# Nanobody variants against an SRPBCC family protein

The target was an SRPBCC family protein from the Terrabacteria group. Its modelled binding site combined a largely hydrophobic helical segment with neighbouring loops and strands, the strands bearing several charged side chains.

Target sequence: MTKLREEVDIDAPADRVWAVVQEDATNAPKWSSHVAKIEKLDAGPPAKGTRYRYHLDLPGGLKETLEVEQSIYNKPKKCAGKFIRGPLKGTWSYTYTEKDGRTHVVYEMDYELAGFLRFAGGLLAGQYADGIRRNMSALKKYIEGGKGPKGSKASKAKAE

Starting nanobody (VHH) sequence: QVQLVESGGGLVQAGGSLRLSCAASGFTLSNYHVGWYRQAPGKQRELVAAILINGIAFYADFVKGRFTISRGNAKNTVYLQMNSLSVEDTAVYYCATLKYAWQEDGEADYWGQGTQVTVSS

In silico complex, binder last:
Amino acid sequence: MTKLREEVDIDAPADRVWAVVQEDATNAPKWSSHVAKIEKLDAGPPAKGTRYRYHLDLPGGLKETLEVEQSIYNKPKKCAGKFIRGPLKGTWSYTYTEKDGRTHVVYEMDYELAGFLRFAGGLLAGQYADGIRRNMSALKKYIEGGKGPKGSKASKAKAE
Amino acid sequence: QVQLVESGGGLVQAGGSLRLSCAASGFTLSNYHVGWYRQAPGKQRELVAAILINGIAFYADFVKGRFTISRGNAKNTVYLQMNSLSVEDTAVYYCATLKYAWQEDGEADYWGQGTQVTVSS
Repeated sequence: MTKLREEVDIDAPADRVWAVVQEDATNAPKWSSHVAKIEKLDAGPPAKGTRYRYHLDLPGGLKETLEVEQSIYNKPKKCAGKFIRGPLKGTWSYTYTEKDGRTHVVYEMDYELAGFLRFAGGLLAGQYADGIRRNMSALKKYIEGGKGPKGSKASKAKAE
Repeated sequence: QVQLVESGGGLVQAGGSLRLSCAASGFTLSNYHVGWYRQAPGKQRELVAAILINGIAFYADFVKGRFTISRGNAKNTVYLQMNSLSVEDTAVYYCATLKYAWQEDGEADYWGQGTQVTVSS
């Protein structure tokens, strides 16, 4: 069992970060160099139980598919779930904490490698962690560059 | 017709070496991940070594540095060099193609018929 934790501070409200990461998940290839394609496997808006299939460009030119399921979908604070098919077994989570219009994002995984990848030792784990860190930095650049959906902040302002 | 054929097995004394070959016909082996598996009498088939499309190799823990998997792409062949063999290595050795590196079971697309390796003390 291997644990991974990566974090980033993004100069945007949590509703905006959530919109890019969670509501617009299939457009992650626009900012992520390691995600070639994401398919949403269930109809309707993202929610608890929604499944995705990721097509990943891993270090060393390795291409794999990874399917995930959301078990927690608590907008805009937390989305978490499990790996259900592919190179990883275990759990993942995104946690979003907003202060003064800025969002701290924490990505965590608790996982094992599947198949003969389990014999890769620490090499693939380190390369995978580096890829996640680069992905978090790319997300920051994308959002702070004014790209992606803006989120649902208008509904909160009207509620007064 | 699509085929995988293993060769290079036989009888060898403990401490000896063998080189197994897995030759493909009817398809391009370098487009697949390839695994070497073995099955001893009364045991389940187990992974020995695998080589990815990109050339990265993996080995089961019991190999302990004794075996080397490699590709001979010009001959559409994957090899398993087995050194320092012991009686516990006696088994039928199979090669198989894998679409996904995370597949652990006999869900390979193509299997060979196997080659017997017998290690005598």

Binding was never measured; all structures and outcomes here were computed. Residues are numbered sequentially along each chain, not by an antibody scheme. Each step was made on the current lead, and only improvements were carried forward.

## 1. Positions 102 and 104

Introducing isoleucine in place of Trp102 and glutamine in place of Glu104 into the binder's CDR3 sharply lowered its predicted affinity. The tryptophan had hydrogen-bonded to target Glu64 and rested against Arg85, Gly86, Pro87 and Ala114, while the glutamate had paired with target Lys89. The variant could not be placed reliably, and neither change could be blamed alone.

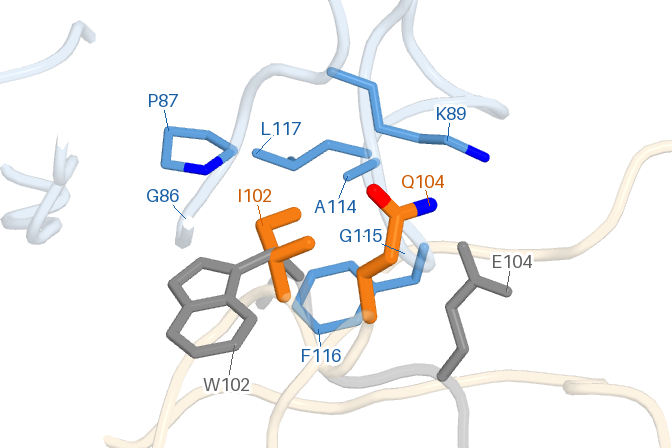
Isoleucine and glutamine (orange) in place of binder Trp102 and Glu104 (gray), with target residues including Pro87, Lys89 and Ala114 in blue. These views use one predicted model apiece and draw its polar contacts as dashes; the text counts only contacts that most of the models share.

## 2. Positions 59 and 100

The variant with threonine in place of Tyr59 (CDR2) and glutamate in place of Tyr100 (CDR3) was predicted to bind better and became the current lead. Binder position 59 grazed target Phe119 before and after. Tyr100 had skimmed target Glu64 and Thr65, whereas its replacement sat near the like charge of Glu64, and binder Leu52 lost contact with target Leu62. These contacts did not explain the gain.

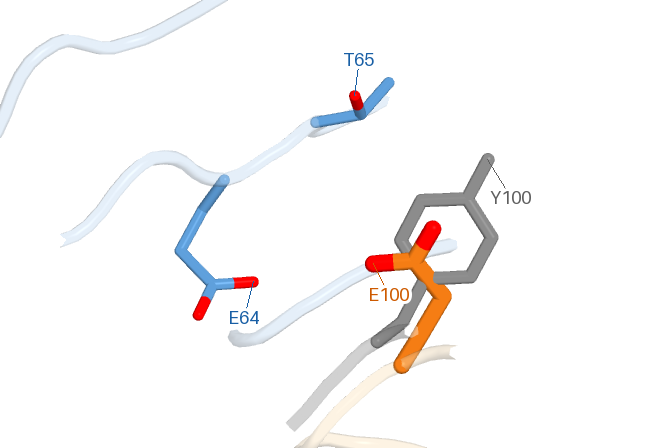
Glutamate in place of binder Tyr100, with target Glu64 and Thr65.

## 3. Positions 58 and 98

With leucine in place of Phe58 (CDR2) and isoleucine in place of Leu98 (CDR3), modelled binding came out about equal to the current lead's. Leu58 added target Phe116 to existing contacts with Phe119 and Ala120, and position 98 stayed against Phe116. Binder Trp102 and Glu104 lost their hydrogen bonds to target Gly115, and the salt bridge to target Arg118 passed from binder Glu104 to Asp105.

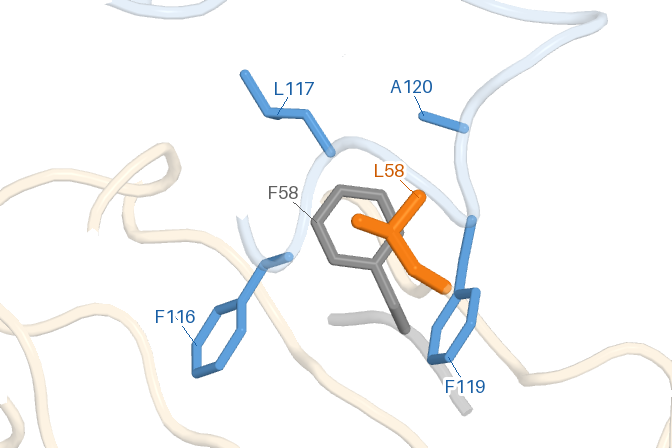
Leucine in place of binder Phe58, with target Phe116, Leu117, Phe119 and Ala120.

## 4. Position 52

Introducing phenylalanine in place of Leu52 into CDR2 left predicted affinity about the same. The leucine had lain against target Phe116, and the larger ring also reached Leu62 and Leu117, but this wider hydrophobic contact brought no evident benefit.

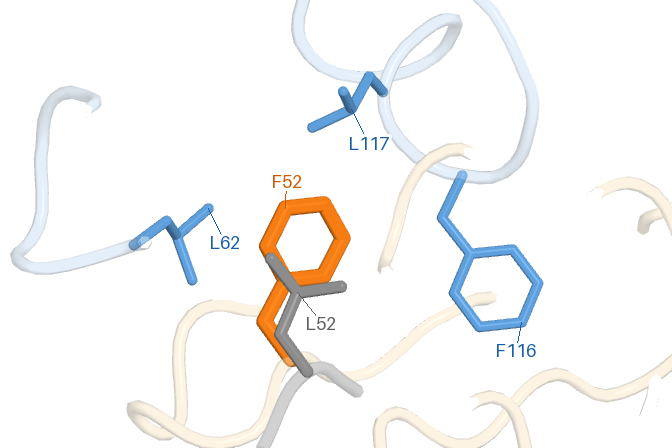
Phenylalanine in place of binder Leu52, with target Leu62, Phe116 and Leu117.

## 5. Position 56

The variant with phenylalanine in place of Ile56 (CDR2) was expected to bind about as well as the current lead. The isoleucine had made no consistent contact and the ring only brushed target Pro59 and Gly60, suggesting a peripheral position.

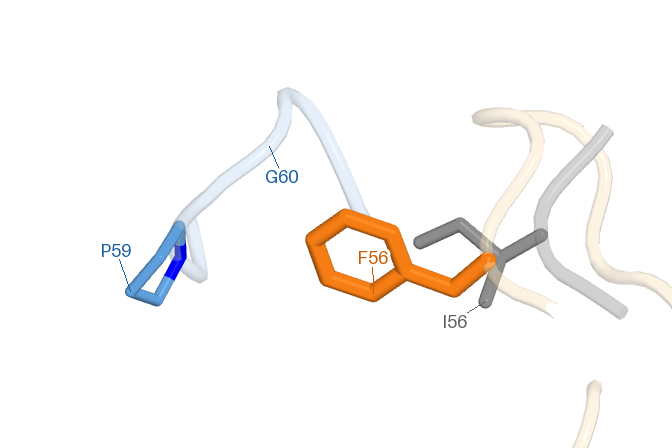
Phenylalanine in place of binder Ile56, with target Pro59 and Gly60.

## 6. Positions 34 and 35

With glutamate in place of Val34 and glutamine in place of Gly35, computed binding came out far weaker. Both original CDR1 residues had lightly touched target Phe116, and the variant had no dependable placement. Larger, polar side chains may have disturbed the nanobody's fold or its face toward that ring.

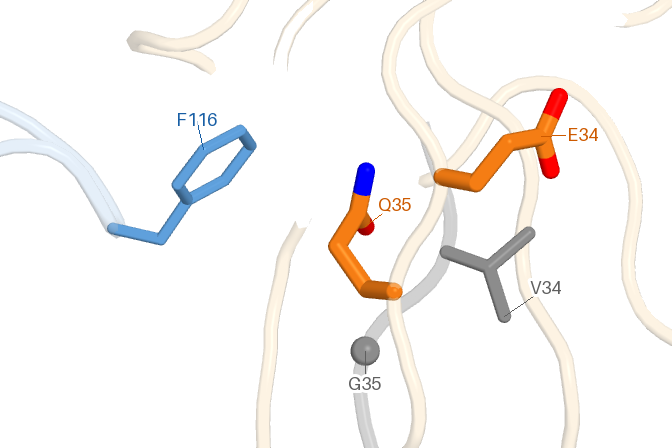
Glutamate and glutamine in place of binder Val34 and Gly35, with target Phe116.

## 7. Position 102

Introducing leucine in place of Trp102 into the binder greatly lowered its predicted affinity. The tryptophan had covered target Arg85, Gly86, Pro87 and Ala114 and shared a backbone hydrogen bond with Gly115. No reliable complex emerged with leucine, so hydrophobic character alone seemed insufficient here.

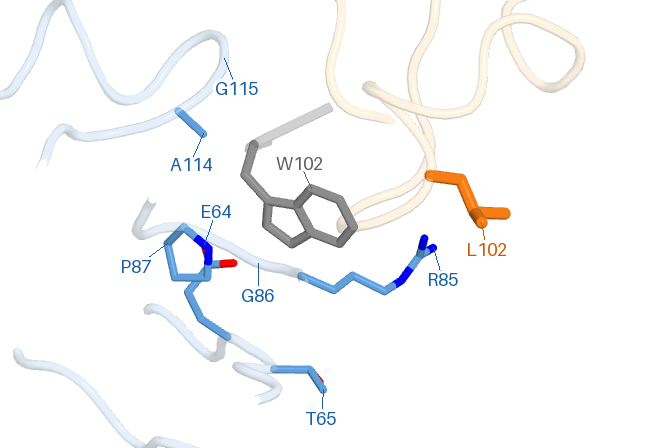
Leucine in place of binder Trp102, overlaid on the earlier design's pose, with target residues including Arg85, Pro87 and Gly115.

## 8. Position 98

The variant with phenylalanine in place of Leu98 was predicted to be about equally able to bind. Both side chains met target Phe116, although binder Ala60 lost contact with target Phe119. The position apparently tolerated a ring without gaining from it.

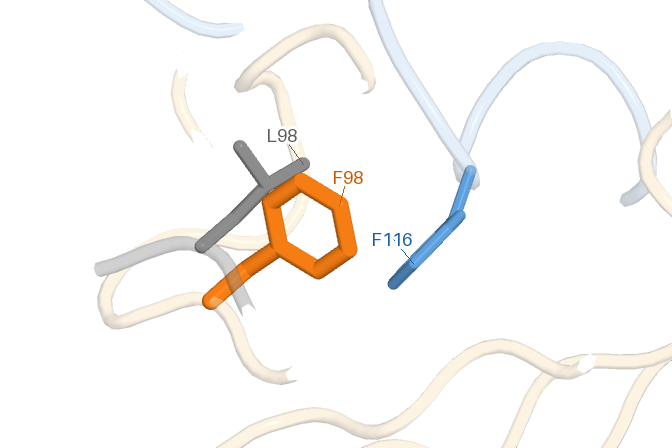
Phenylalanine in place of binder Leu98, with target Phe116.

## 9. Position 58

With leucine in place of Phe58 alone, modelled binding came out stronger, and the change was kept. Leucine retained target Phe119 and Ala120 and added Phe116, perhaps fitting the helix more easily than phenylalanine. This suggested that binder Ile98 had offset the benefit in step 3.

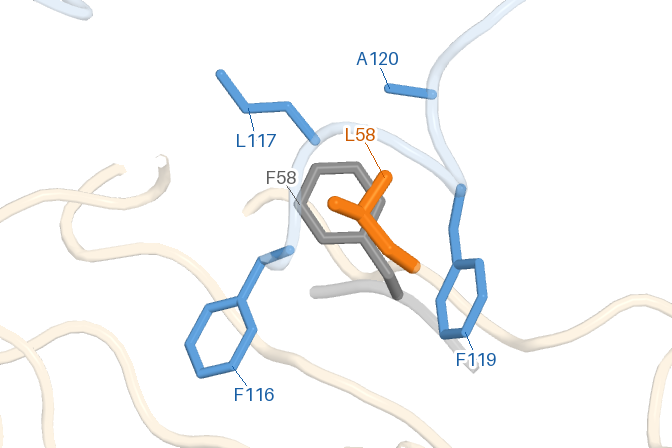
Leucine in place of binder Phe58, with target Phe116, Leu117, Phe119 and Ala120.

## 10. Position 102

Introducing methionine in place of Trp102 cut predicted affinity steeply. Methionine kept only target Gly86 and Pro87, giving up Arg85, Ala114 and the hydrogen bonds to Glu64 and Gly115. Binder Glu104 also lost its hold on target Gly115 and Arg118, and new hydrogen bonds from binder Glu100 and Ala101 apparently did not compensate.

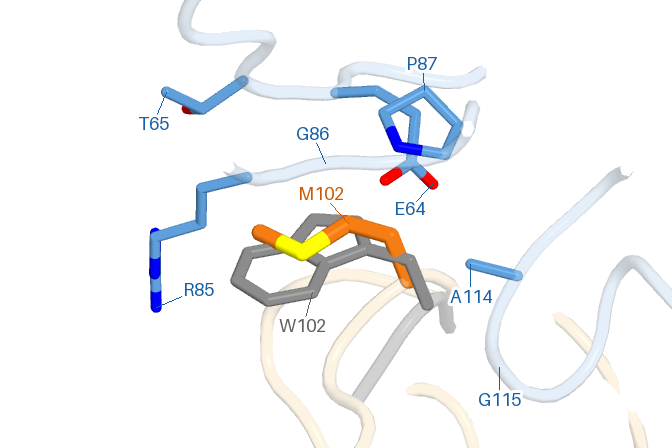
Methionine in place of binder Trp102, with target residues including Glu64, Gly86 and Pro87.

## 11. Position 102

The variant with aspartate in place of Trp102 was expected to be far less able to bind. Aspartate still touched target Gly86, Pro87 and Ala114, but lost both hydrogen bonds and brought a probably repulsive charge near target Glu64. Binder Glu104 again released target Gly115 and Arg118, the latter pairing with binder Asp105.

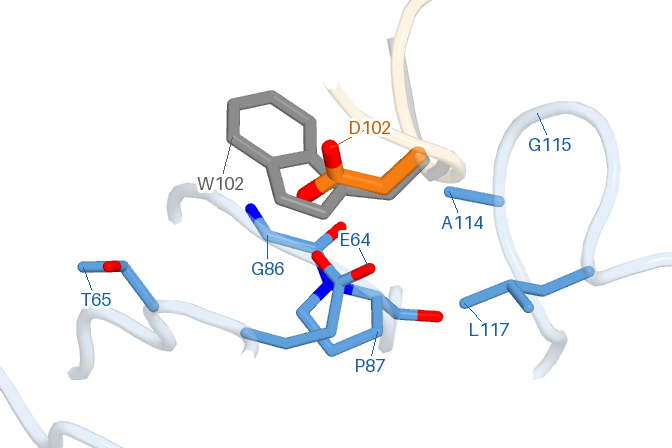
Aspartate in place of binder Trp102, with target residues including Glu64, Pro87 and Ala114.

## 12. Position 58

With arginine in place of Leu58, computed binding came out weaker than for the current lead. Contact with target Phe116, Phe119 and Ala120 shrank to Phe119 alone. A charged side chain probably suited this nonpolar helix surface poorly.

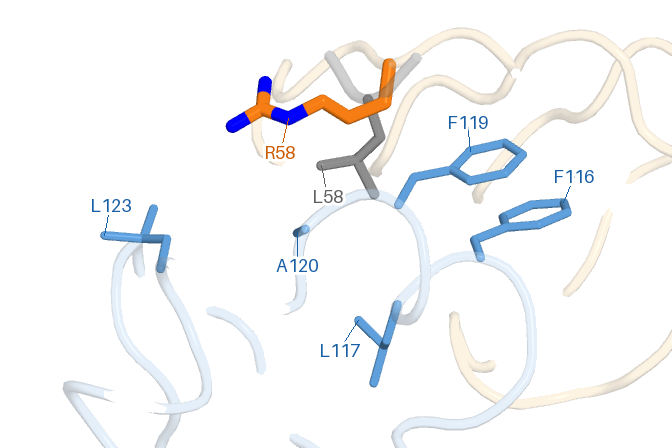
Arginine in place of binder Leu58, with target residues including Phe116, Phe119 and Ala120.

## 13. Position 102

Introducing glycine in place of Trp102 raised predicted affinity, and this variant became the current lead. The tryptophan's contacts gave way to a backbone hydrogen bond to target Glu64. Binder Glu100 settled against target Lys63 and Glu64 and bonded to the backbone of Thr65, while binder Leu58 left target Phe116. Glycine's flexibility may have let CDR3 fit the strand more closely.

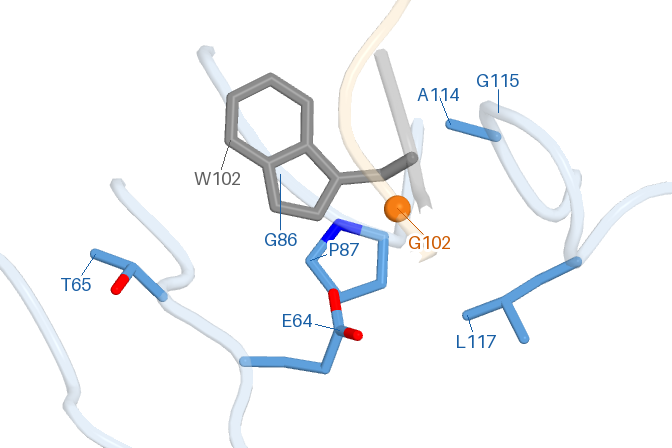
Glycine in place of binder Trp102, with target residues including Glu64, Thr65 and Pro87.

## 14. Position 102

The variant with serine in place of Gly102 was predicted to bind far less well. Serine kept the backbone bond to target Glu64, added another hydrogen bond to it and touched Gly86 and Pro87. However, binder Glu104 lost target Gly115 and Arg118, suggesting that even a small side chain could shift the loop unfavorably.

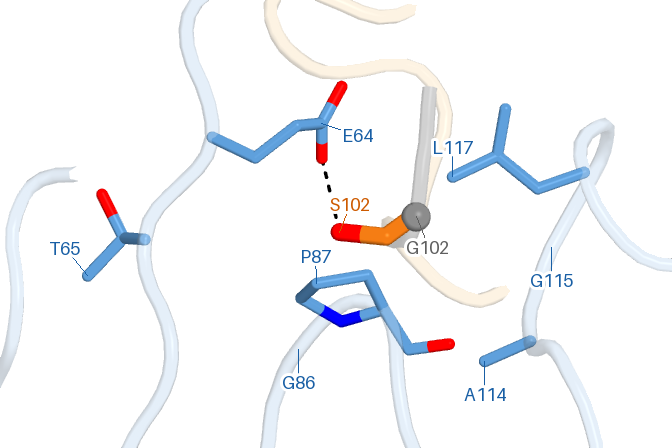
Serine in place of binder Gly102, with target residues including Glu64, Gly86 and Pro87.

## 15. Position 100

With arginine in place of Glu100, modelled binding came out weaker, despite removal of the like charge beside target Glu64. Arginine stayed against target Glu64 and Thr65 but lost Lys63 and the hydrogen bonds to Thr65, while binder Glu104 lost its bond to target Gly115. Those interactions seemed to matter more than charge matching.

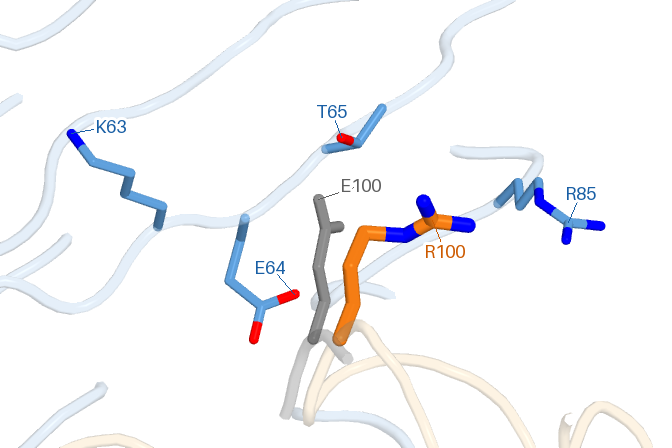
Arginine in place of binder Glu100, with target Lys63, Glu64, Thr65 and Arg85.

## 16. Position 58

Introducing tryptophan in place of Leu58 kept predicted affinity about level. The ring added target Phe116 and Leu117 to Phe119 and Ala120, while binder Leu47 lost contact with target Arg118. As at position 52, broader packing gave no clear advantage.

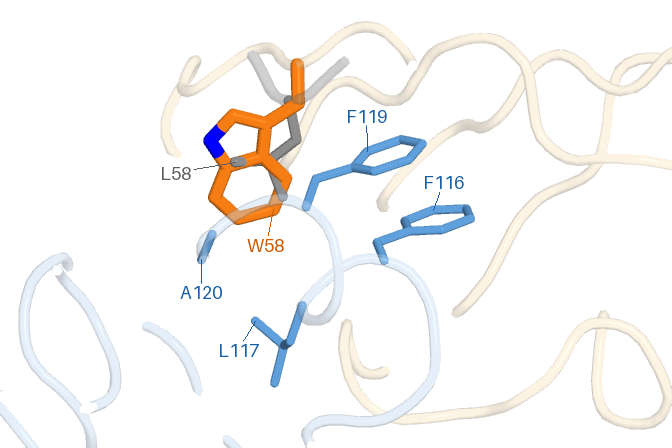
Tryptophan in place of binder Leu58, with target Phe116, Leu117, Phe119 and Ala120.

## 17. Positions 98 and 102

The variant with arginine in place of Leu98 and serine in place of Gly102 was expected to bind much more weakly. The leucine had rested on target Phe116 and the glycine had bonded to target Glu64; the new complex could not be modelled with confidence. Serine had already been damaging alone, so arginine's contribution remained uncertain.

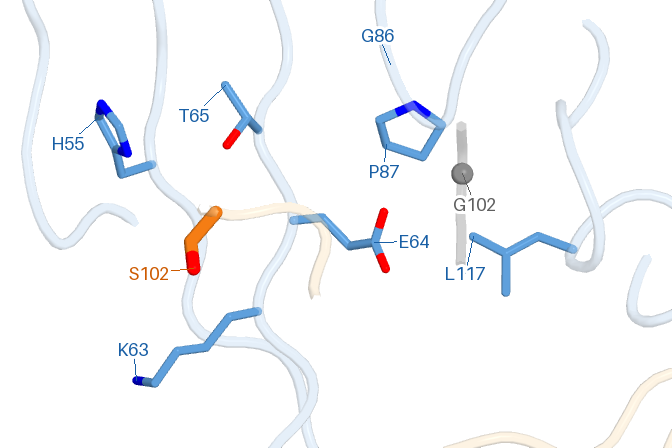
Serine in place of binder Gly102, overlaid on the earlier design's pose, with target residues including Glu64, Gly86 and Pro87.

## Final design and target preferences

The best design came from step 13. It carried Leu58, Thr59, Glu100 and Gly102 and was predicted to bind far better than the start, with a confidently modelled interface.

Final sequence: QVQLVESGGGLVQAGGSLRLSCAASGFTLSNYHVGWYRQAPGKQRELVAAILINGIALTADFVKGRFTISRGNAKNTVYLQMNSLSVEDTAVYYCATLKEAGQEDGEADYWGQGTQVTVSS

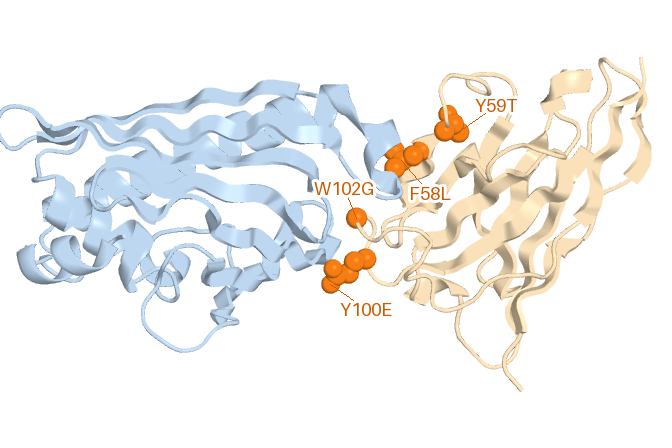
The final complex, with the target pale blue, the binder pale orange and side chains differing from the start as orange spheres.

The predictions favored a nonpolar binder face over the target helix, with His33, Tyr37, Leu47, Ala50, Leu52 and Leu98 around target Phe116, and Leu47, Leu58 and Ala60 against target Phe119. Leucine sufficed at binder positions 52, 58 and 98, where the aromatic alternatives added nothing.

Around this face, they favored polar contacts: binder Asn54 with target Gly60, binder Glu100 with target Thr65, and the binder backbone at Ala101 and Gly102 with target Glu64. Acidic side chains met the target's basic ones, binder Glu104 pairing with Lys89 and Arg118, and binder Glu107 with Arg85. Binder position 102 did best with glycine, followed by tryptophan.

The predictions argued against the other residues tried at 102, arginine at 58 or 100, and the paired polar changes at 34 and 35. Preserving the contacts of binder Glu104 with target Gly115 and Arg118 appeared a safer guide than simply adding contacts, since no variant that lost them improved.